Biochemist: The target is the glycine cleavage system H protein from Pycnococcus provasolii: MALASACSFLARNSLNGALSFSSVSARSASPAVIGNAFSRAYAKVVDGLKYYEEHEWIKMDGNVATMGITDHAQEALGDIVFVDLPEVGSTIEAKESIGAVESVKAASDIYTPVSGTVLEVNSALADEPGTVNSDAYGNGWMIKLDLTKPAELDSLMDAAAYEKFCESS

The starting minibinder is: GPSDESFEEMLERLSKFYLRVKKRNPKLGEQALKGFLILPIETLEEYAEYAKRKGDKETYDAVMKLIEEKKAKEAQ

Folding the sequences together gives this model.
Amino acid sequence: MALASACSFLARNSLNGALSFSSVSARSASPAVIGNAFSRAYAKVVDGLKYYEEHEWIKMDGNVATMGITDHAQEALGDIVFVDLPEVGSTIEAKESIGAVESVKAASDIYTPVSGTVLEVNSALADEPGTVNSDAYGNGWMIKLDLTKPAELDSLMDAAAYEKFCESS
Amino acid sequence: GPSDESFEEMLERLSKFYLRVKKRNPKLGEQALKGFLILPIETLEEYAEYAKRKGDKETYDAVMKLIEEKKAKEAQ
């Protein structure tokens, strides 16, 4: 059973339409764009965020913190099937487990690095939990908090420190 | 190192997770089941068999419906 031609085409013939991949993606994807996407997708770390050692990220807008899990965390978890989030109005304290992520491969608690009141939860994750895999720092956000102890942010890592943390862990 | 979780341990984890969220809110249980559609049919069949071995008919019936839904989607 010789599969030599199937081998070469299987590498290019994902289920997104082989002709469009072989003819369009080669022209639309410059080497620089492809290289940047792959190197950044391997544990992408976003500048301007704060990071916790349990692999949560924080984005600040005034006193409101938006939180999710990092690209490192979602990659380690694999395909996410459910995200268990706290209720709006809940009071949470730094370093507590506030929810969970379940995947095919593993389960992980979600830890908050900061104390606050839950203002909002991302209800879209109930229907599309895989958004955490595809857009961890964007539409994959999980909760928004009104911080009660803003000084707790001082113990979090910036992007450079988090990158070094991930390399040594 | 190899994964610490065997296939049987994975089934136990997913089952405990499903039962926990369903007990808390049946609508969350339905959402968890929809999330399981990502699993291969073969894995869902093993999950149904696991539920049957544990005497959990409700989970068995729910997973069997999920298998039918996944087969229908793949058959178009």

All structures and outcomes here come from computation, with nothing measured experimentally.

What do the binder edits Leu14Ile and Lys65Ala do?

Structural biologist: The mutant ranks worse than its parent, the starting design. The edits branch a helix 1 side chain closer to the backbone and remove a helix 4 charge, but neither design docks reliably, so contacts offer no explanation.

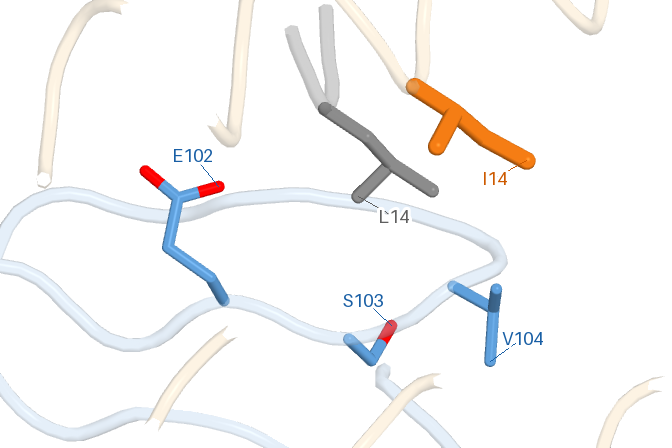
Leu14Ile near target Glu102, Ser103 and Val104, with the old side chain gray, the new one orange and target residues blue. Each close-up shows one of several predicted models, with close polar atoms joined by dashes; some don't hold up in repeat predictions, and the text doesn't count them.

Biochemist: What about Gly35Lys, Ile38Ala, Pro40Lys and Glu69Ala?

Structural biologist: Predicted affinity is lower. These edits add positive charge and trim side chains across helix 2, the following loop and helix 4. Placement on the target remains uncertain.

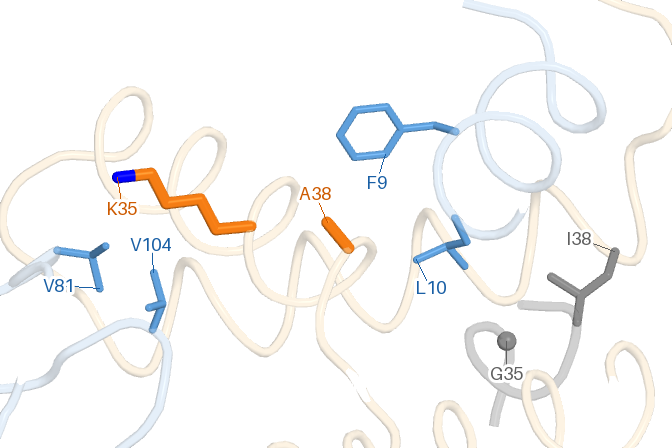
Ile38Ala and Gly35Lys near target Phe9, Leu10, Val81 and Val104.

Biochemist: And Leu14Asn with Leu28Trp?

Structural biologist: This also ranks worse. Helix 1 gains a polar group and helix 2 a bulky ring, still without a dependable binding mode to interpret.

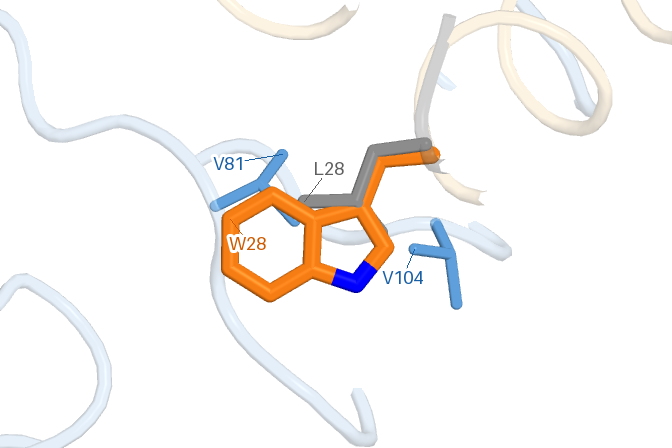
Leu28Trp near target Val81 and Val104.

Biochemist: How do Leu11Phe, Leu14Phe, Gln31Lys and Ala32His fare?

Structural biologist: Predicted affinity is far higher, and this becomes the parent. A defined interface appears. On helix 2, Lys31 lies against target Ala126 and forms a salt bridge with Asp127, while His32 meets target Phe82 and hydrogen-bonds to Glu102. On helix 1, Phe14 only grazes target Glu102, and Phe11 has no consistent partner. Lysine's charge and histidine's polar ring plausibly suit this acidic, partly aromatic surface, though no single edit can be credited.

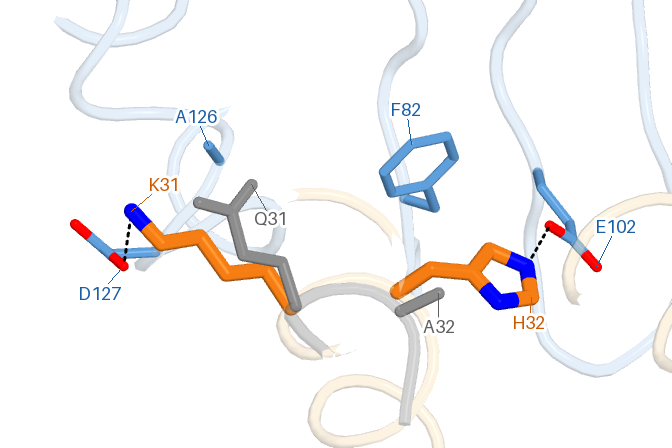
Gln31Lys and Ala32His with target Phe82, Glu102, Ala126 and Asp127.

Biochemist: What happens with Glu5Leu, Phe17Gln and Arg20Gln?

Structural biologist: The mutant ranks far worse and no longer docks reliably. In the parent, loop residue Glu5 rests against target Lys105 and Ala106, with a backbone hydrogen bond to Lys105. Phe17, on helix 1, covers target Ala100, Glu102 and Ala107, while Arg20 has no regular contact. Replacing that ring with a polar amide may cost the most.

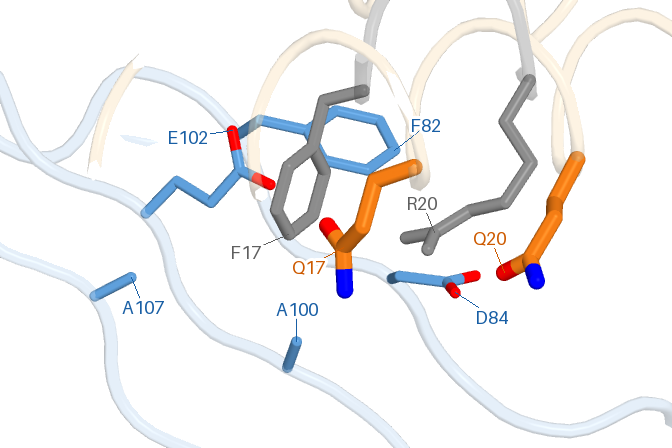
Phe17Gln and Arg20Gln near target Phe82, Asp84, Ala100, Glu102 and Ala107.

Biochemist: And Asp4Asn, Met10Arg, Phe17Ile and Arg24Met?

Structural biologist: They are predicted to weaken binding greatly, leaving the pose uncertain. The parent's salt bridges, Asp4 to target Lys105 and helix 1's Arg24 to target Asp84, both need the charges removed here. Arginine also brings a like charge to where Met10 touches target Lys105, and isoleucine lacks Phe17's flat face. Any of these could contribute.

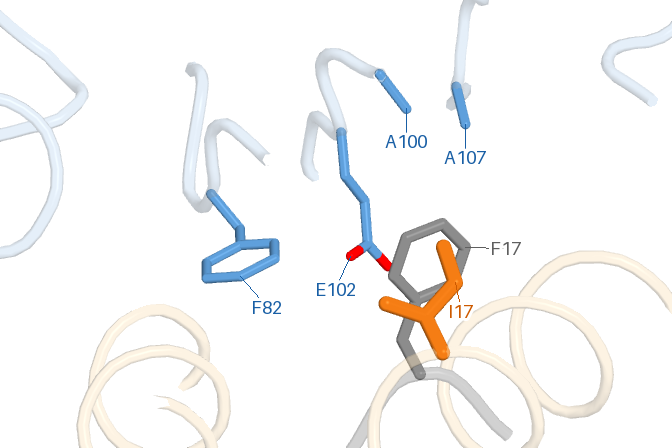
Phe17Ile near target Phe82, Ala100, Glu102 and Ala107.

Biochemist: What about just Asp4Gly and Glu5Arg?

Structural biologist: Predicted affinity is much lower, with no trustworthy placement. Both acids sit in the opening loop beside target Lys105. Losing Asp4's salt bridge while adding a positive charge probably turns attraction into repulsion.

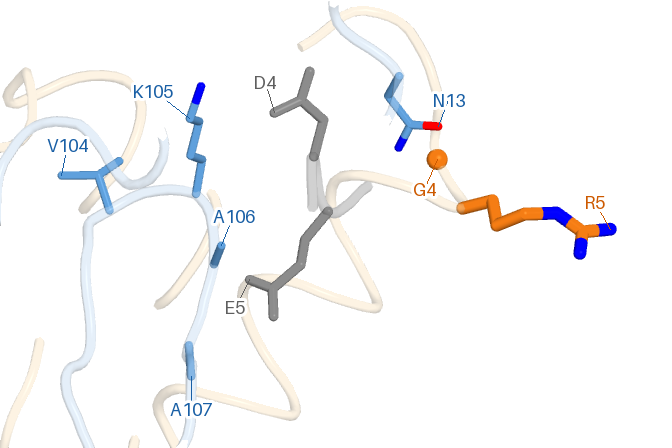
Glu5Arg and Asp4Gly near target Asn13, Lys105 and Ala106.

Biochemist: How about Phe17Met, Arg24Tyr and Leu28Phe?

Structural biologist: These rank far worse, and the defined pose is lost. Flexible methionine replaces the ring over target Ala100, tyrosine cannot form Arg24's salt bridge, and phenylalanine may crowd the spot where Leu28 meets target Phe82. Their effects cannot be separated.

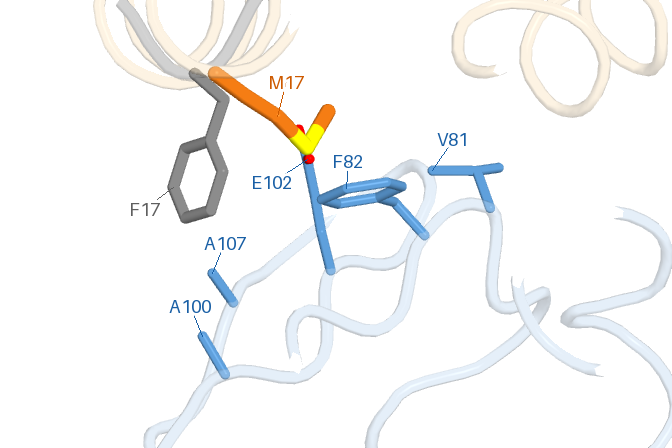
Phe17Met near target Val81, Phe82, Ala100 and Glu102.

Biochemist: And Ser3Tyr, Glu5Val and Leu39Trp?

Structural biologist: The combination is predicted to weaken binding sharply, and docking becomes unreliable. All are loop positions. Ser3 only brushes target Asn13, Lys105 and Ala106, Glu5 lies against Lys105, and Leu39 sits on target Val104. The large rings may not fit, and valine gives up a complementary charge.

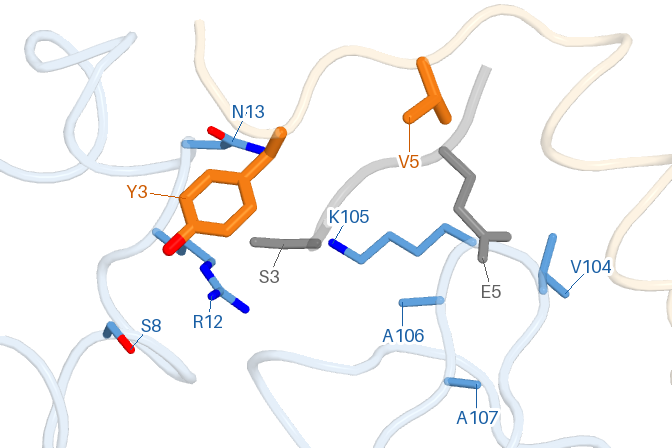
Ser3Tyr and Glu5Val near target Arg12, Asn13, Lys105 and Ala106.

Biochemist: What do Gly1Ser, Tyr47Trp and Ala51Leu do?

Structural biologist: Predicted affinity is higher, making this the new parent. Neither the first residue nor the two helix 3 positions contact the target consistently, before or after. The binder shifts, however, bringing Phe14 onto target Val104 and Phe17 onto target Phe82. Asp4 loses its salt bridge and Glu5 its packing against target Lys105 and Ala106, so those contacts are dispensable in this pose. The larger helix 3 side chains may act indirectly, favoring hydrophobic contact elsewhere.

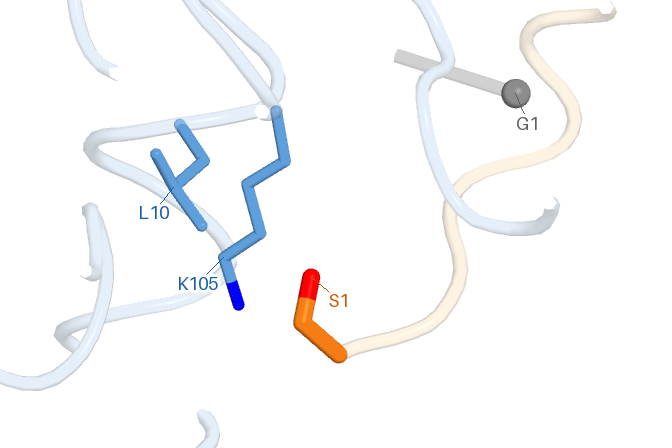
Gly1Ser near target Leu10 and Lys105.

Biochemist: And Lys27Glu with Lys73Leu?

Structural biologist: The mutant ranks better and is carried forward. These positions, on helices 2 and 4, have no steady target partner in either design, so although the pose moves, contacts don't explain the gain. Less positive charge or better helix stability might matter.

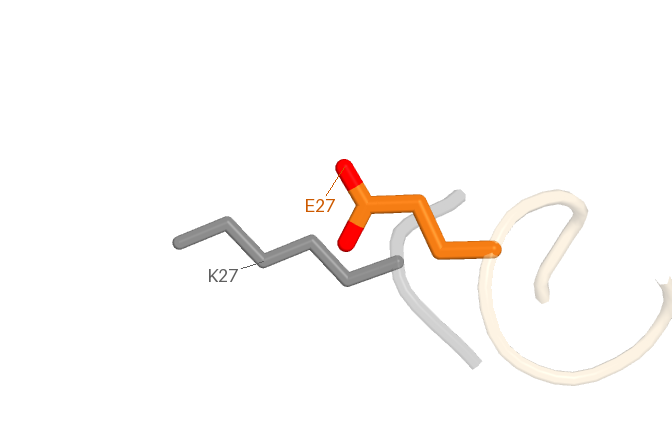
Lys27Glu, with no target residue close enough to draw.

Biochemist: What about Phe11Tyr, Phe14Ile, Phe17Tyr and Arg53Lys?

Structural biologist: Predicted affinity is far lower. Ile14 gives up Phe14's contact with target Val104 and merely skims Glu102. Tyr17 keeps target Ala100 and Glu102 but loses Phe82 and Asp84. Positions 11 and 53 remain without steady contacts. As the binder shifts, Phe36 reaches target Glu102, but Lys31 loses packing with target Asp127 and Ile38 with Asp79. Isoleucine's shorter reach and tyrosine's hydroxyl may both disturb the fit.

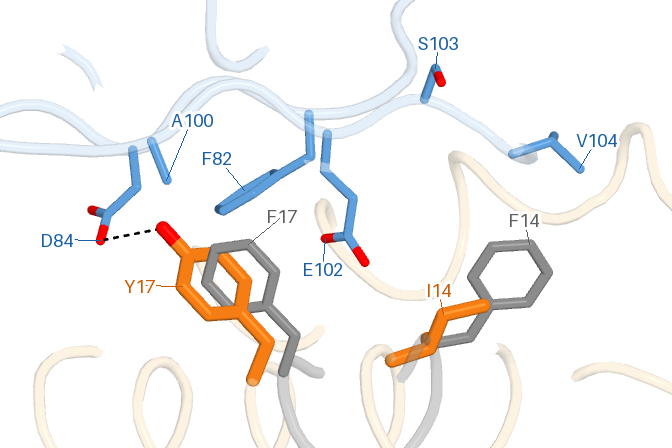
Phe17Tyr and Phe14Ile with target Phe82, Asp84, Ala100, Glu102 and Val104.

Biochemist: How do Phe14Glu, Leu28Arg and Pro40Gln fare?

Structural biologist: They rank far worse, with no convincing pose. Charges replace the hydrophobic groups touching target Val104 and Phe82, and burying them would probably be costly. Pro40 has only a glancing contact with target Ile34.

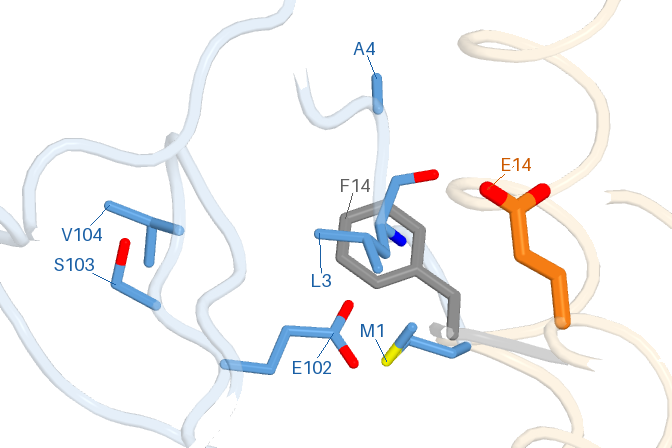
Phe14Glu near target Glu102, Ser103 and Val104.

Biochemist: And Glu8Phe with Glu12Leu?

Structural biologist: The pair is predicted to weaken binding severely, and the placement becomes doubtful. Neither helix 1 glutamate holds the target in the parent, so contacts leave this unexplained. Perhaps the new greasy patch competes with the binding face.

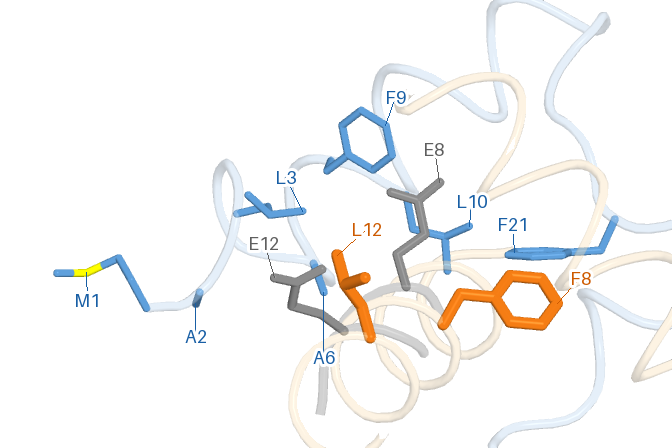
Glu8Phe and Glu12Leu near target Leu3, Phe9, Leu10 and Phe21.

Biochemist: What happens with Glu9Lys, Phe17Gly and Pro40Ala?

Structural biologist: Predicted affinity is much lower. Phe17 spans target Phe82, Asp84, Ala100 and Glu102, whereas glycine scarcely reaches Glu102. The binder moves, and Arg13 loses its salt bridge to that glutamate. Ala40 picks up target Val24, and position 9 stays unengaged. Glycine probably leaves a cavity and loosens helix 1.

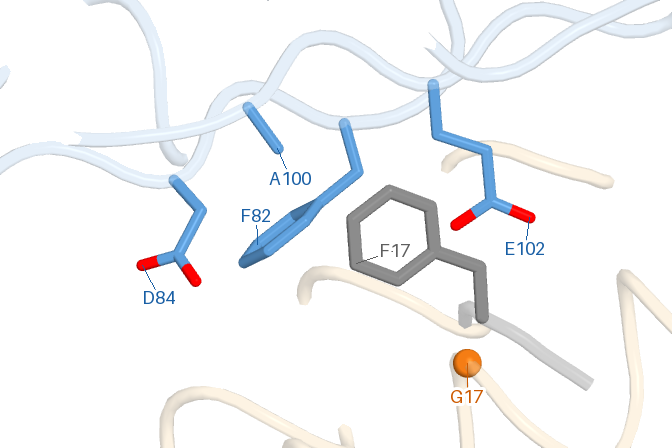
Phe17Gly with target Phe82, Asp84, Ala100 and Glu102.

Biochemist: And Phe7Leu, Arg24Val and Phe36Ala?

Structural biologist: This ranks far worse. Phe7, on helix 1, nestles among target Phe21, Ser30, Pro31 and Ile34, while leucine holds none of them. Val24 loses the bridge to target Asp84, and Ala36, on helix 2, keeps only a trace of Phe36's contact with target Val81. In the shifted pose, Met10 takes over target Val104 as Phe14 slides to Val81. Arg13 trades a hydrogen bond to target Val104's backbone for one to Ala106's, and Phe17 leaves target Glu102. The rearrangement apparently cannot compensate for the smaller side chains.

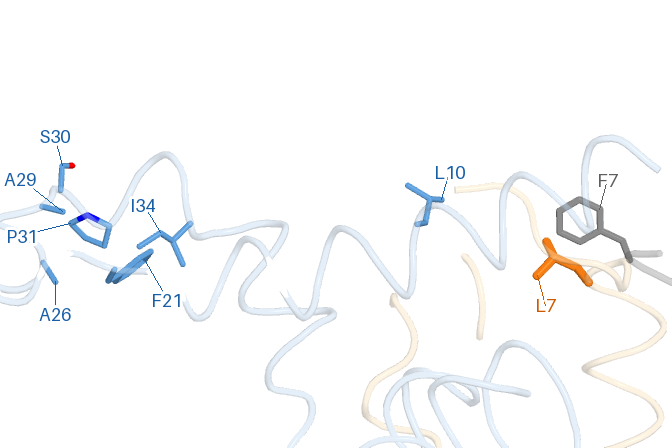
Phe7Leu with target Phe21, Ser30, Pro31 and Ile34.

Biochemist: What about Glu46Phe and Tyr50Trp?

Structural biologist: Predicted affinity is about unchanged, so the parent stays. The pose shifts and Glu46's faint contact with target Phe21 disappears, but neither new ring on helix 3 finds a target partner.

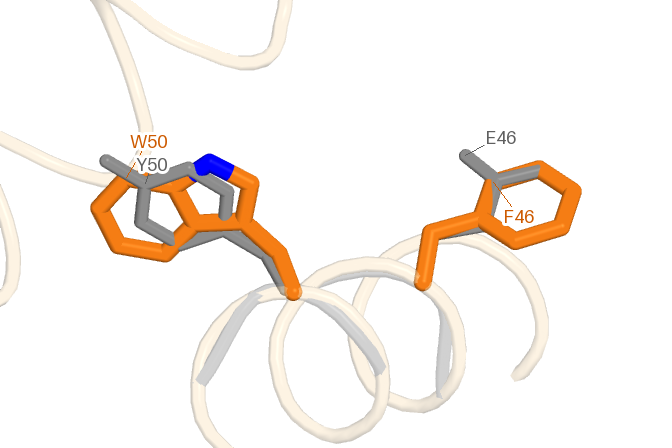
Glu46Phe and Tyr50Trp, with no target residue close enough to draw.

Biochemist: Which design is best overall?

Structural biologist: The one combining Gly1Ser, Leu11Phe, Leu14Phe, Lys27Glu, Gln31Lys, Ala32His, Tyr47Trp, Ala51Leu and Lys73Leu. It ranks far better than the start and has a confidently predicted interface: SPSDESFEEMFERFSKFYLRVKKRNPELGEKHLKGFLILPIETLEEWAEYLKRKGDKETYDAVMKLIEEKKALEAQ

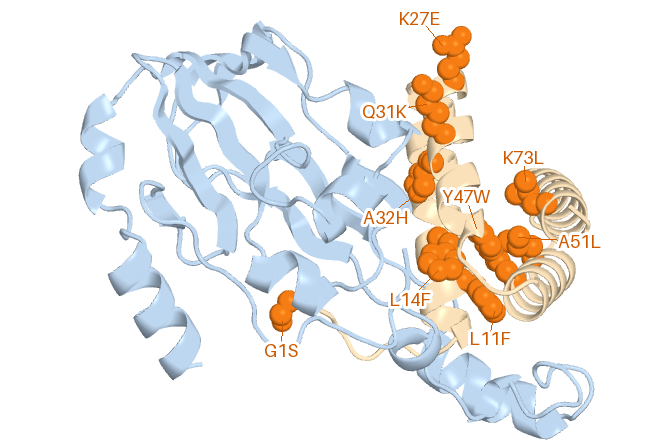
The final complex, with the target pale blue, the binder pale orange and side chains that differ from the start as orange spheres.

Biochemist: What does this target want from a binder?

Structural biologist: The predictions favor a hydrophobic face on helices 1 and 2, bordered by positive and polar groups. Binder Phe17, Val21, Leu28 and His32 gather around target Phe82. Phe14, Phe36, Ile38 and Leu39 cover the Val81 and Val104 patch, and Phe7 and Met10 engage the region around target Pro31. Binder Arg13, Arg24 and Lys31 pair with target Glu102, Asp84 and Asp127 respectively. Arg13 also hydrogen-bonds to the target backbone at Ser103 and Val104, and His32 to the Glu102 side chain.

Since the edits come in groups, individual roles remain inferences. Still, every mutant replacing Phe17 or Arg24 ranks far worse. The predictions favor keeping both, and avoiding smaller side chains at binder positions 7, 14 and 36, charges at 14 and 28, and hydrophobic replacements for the glutamates at 8 and 12.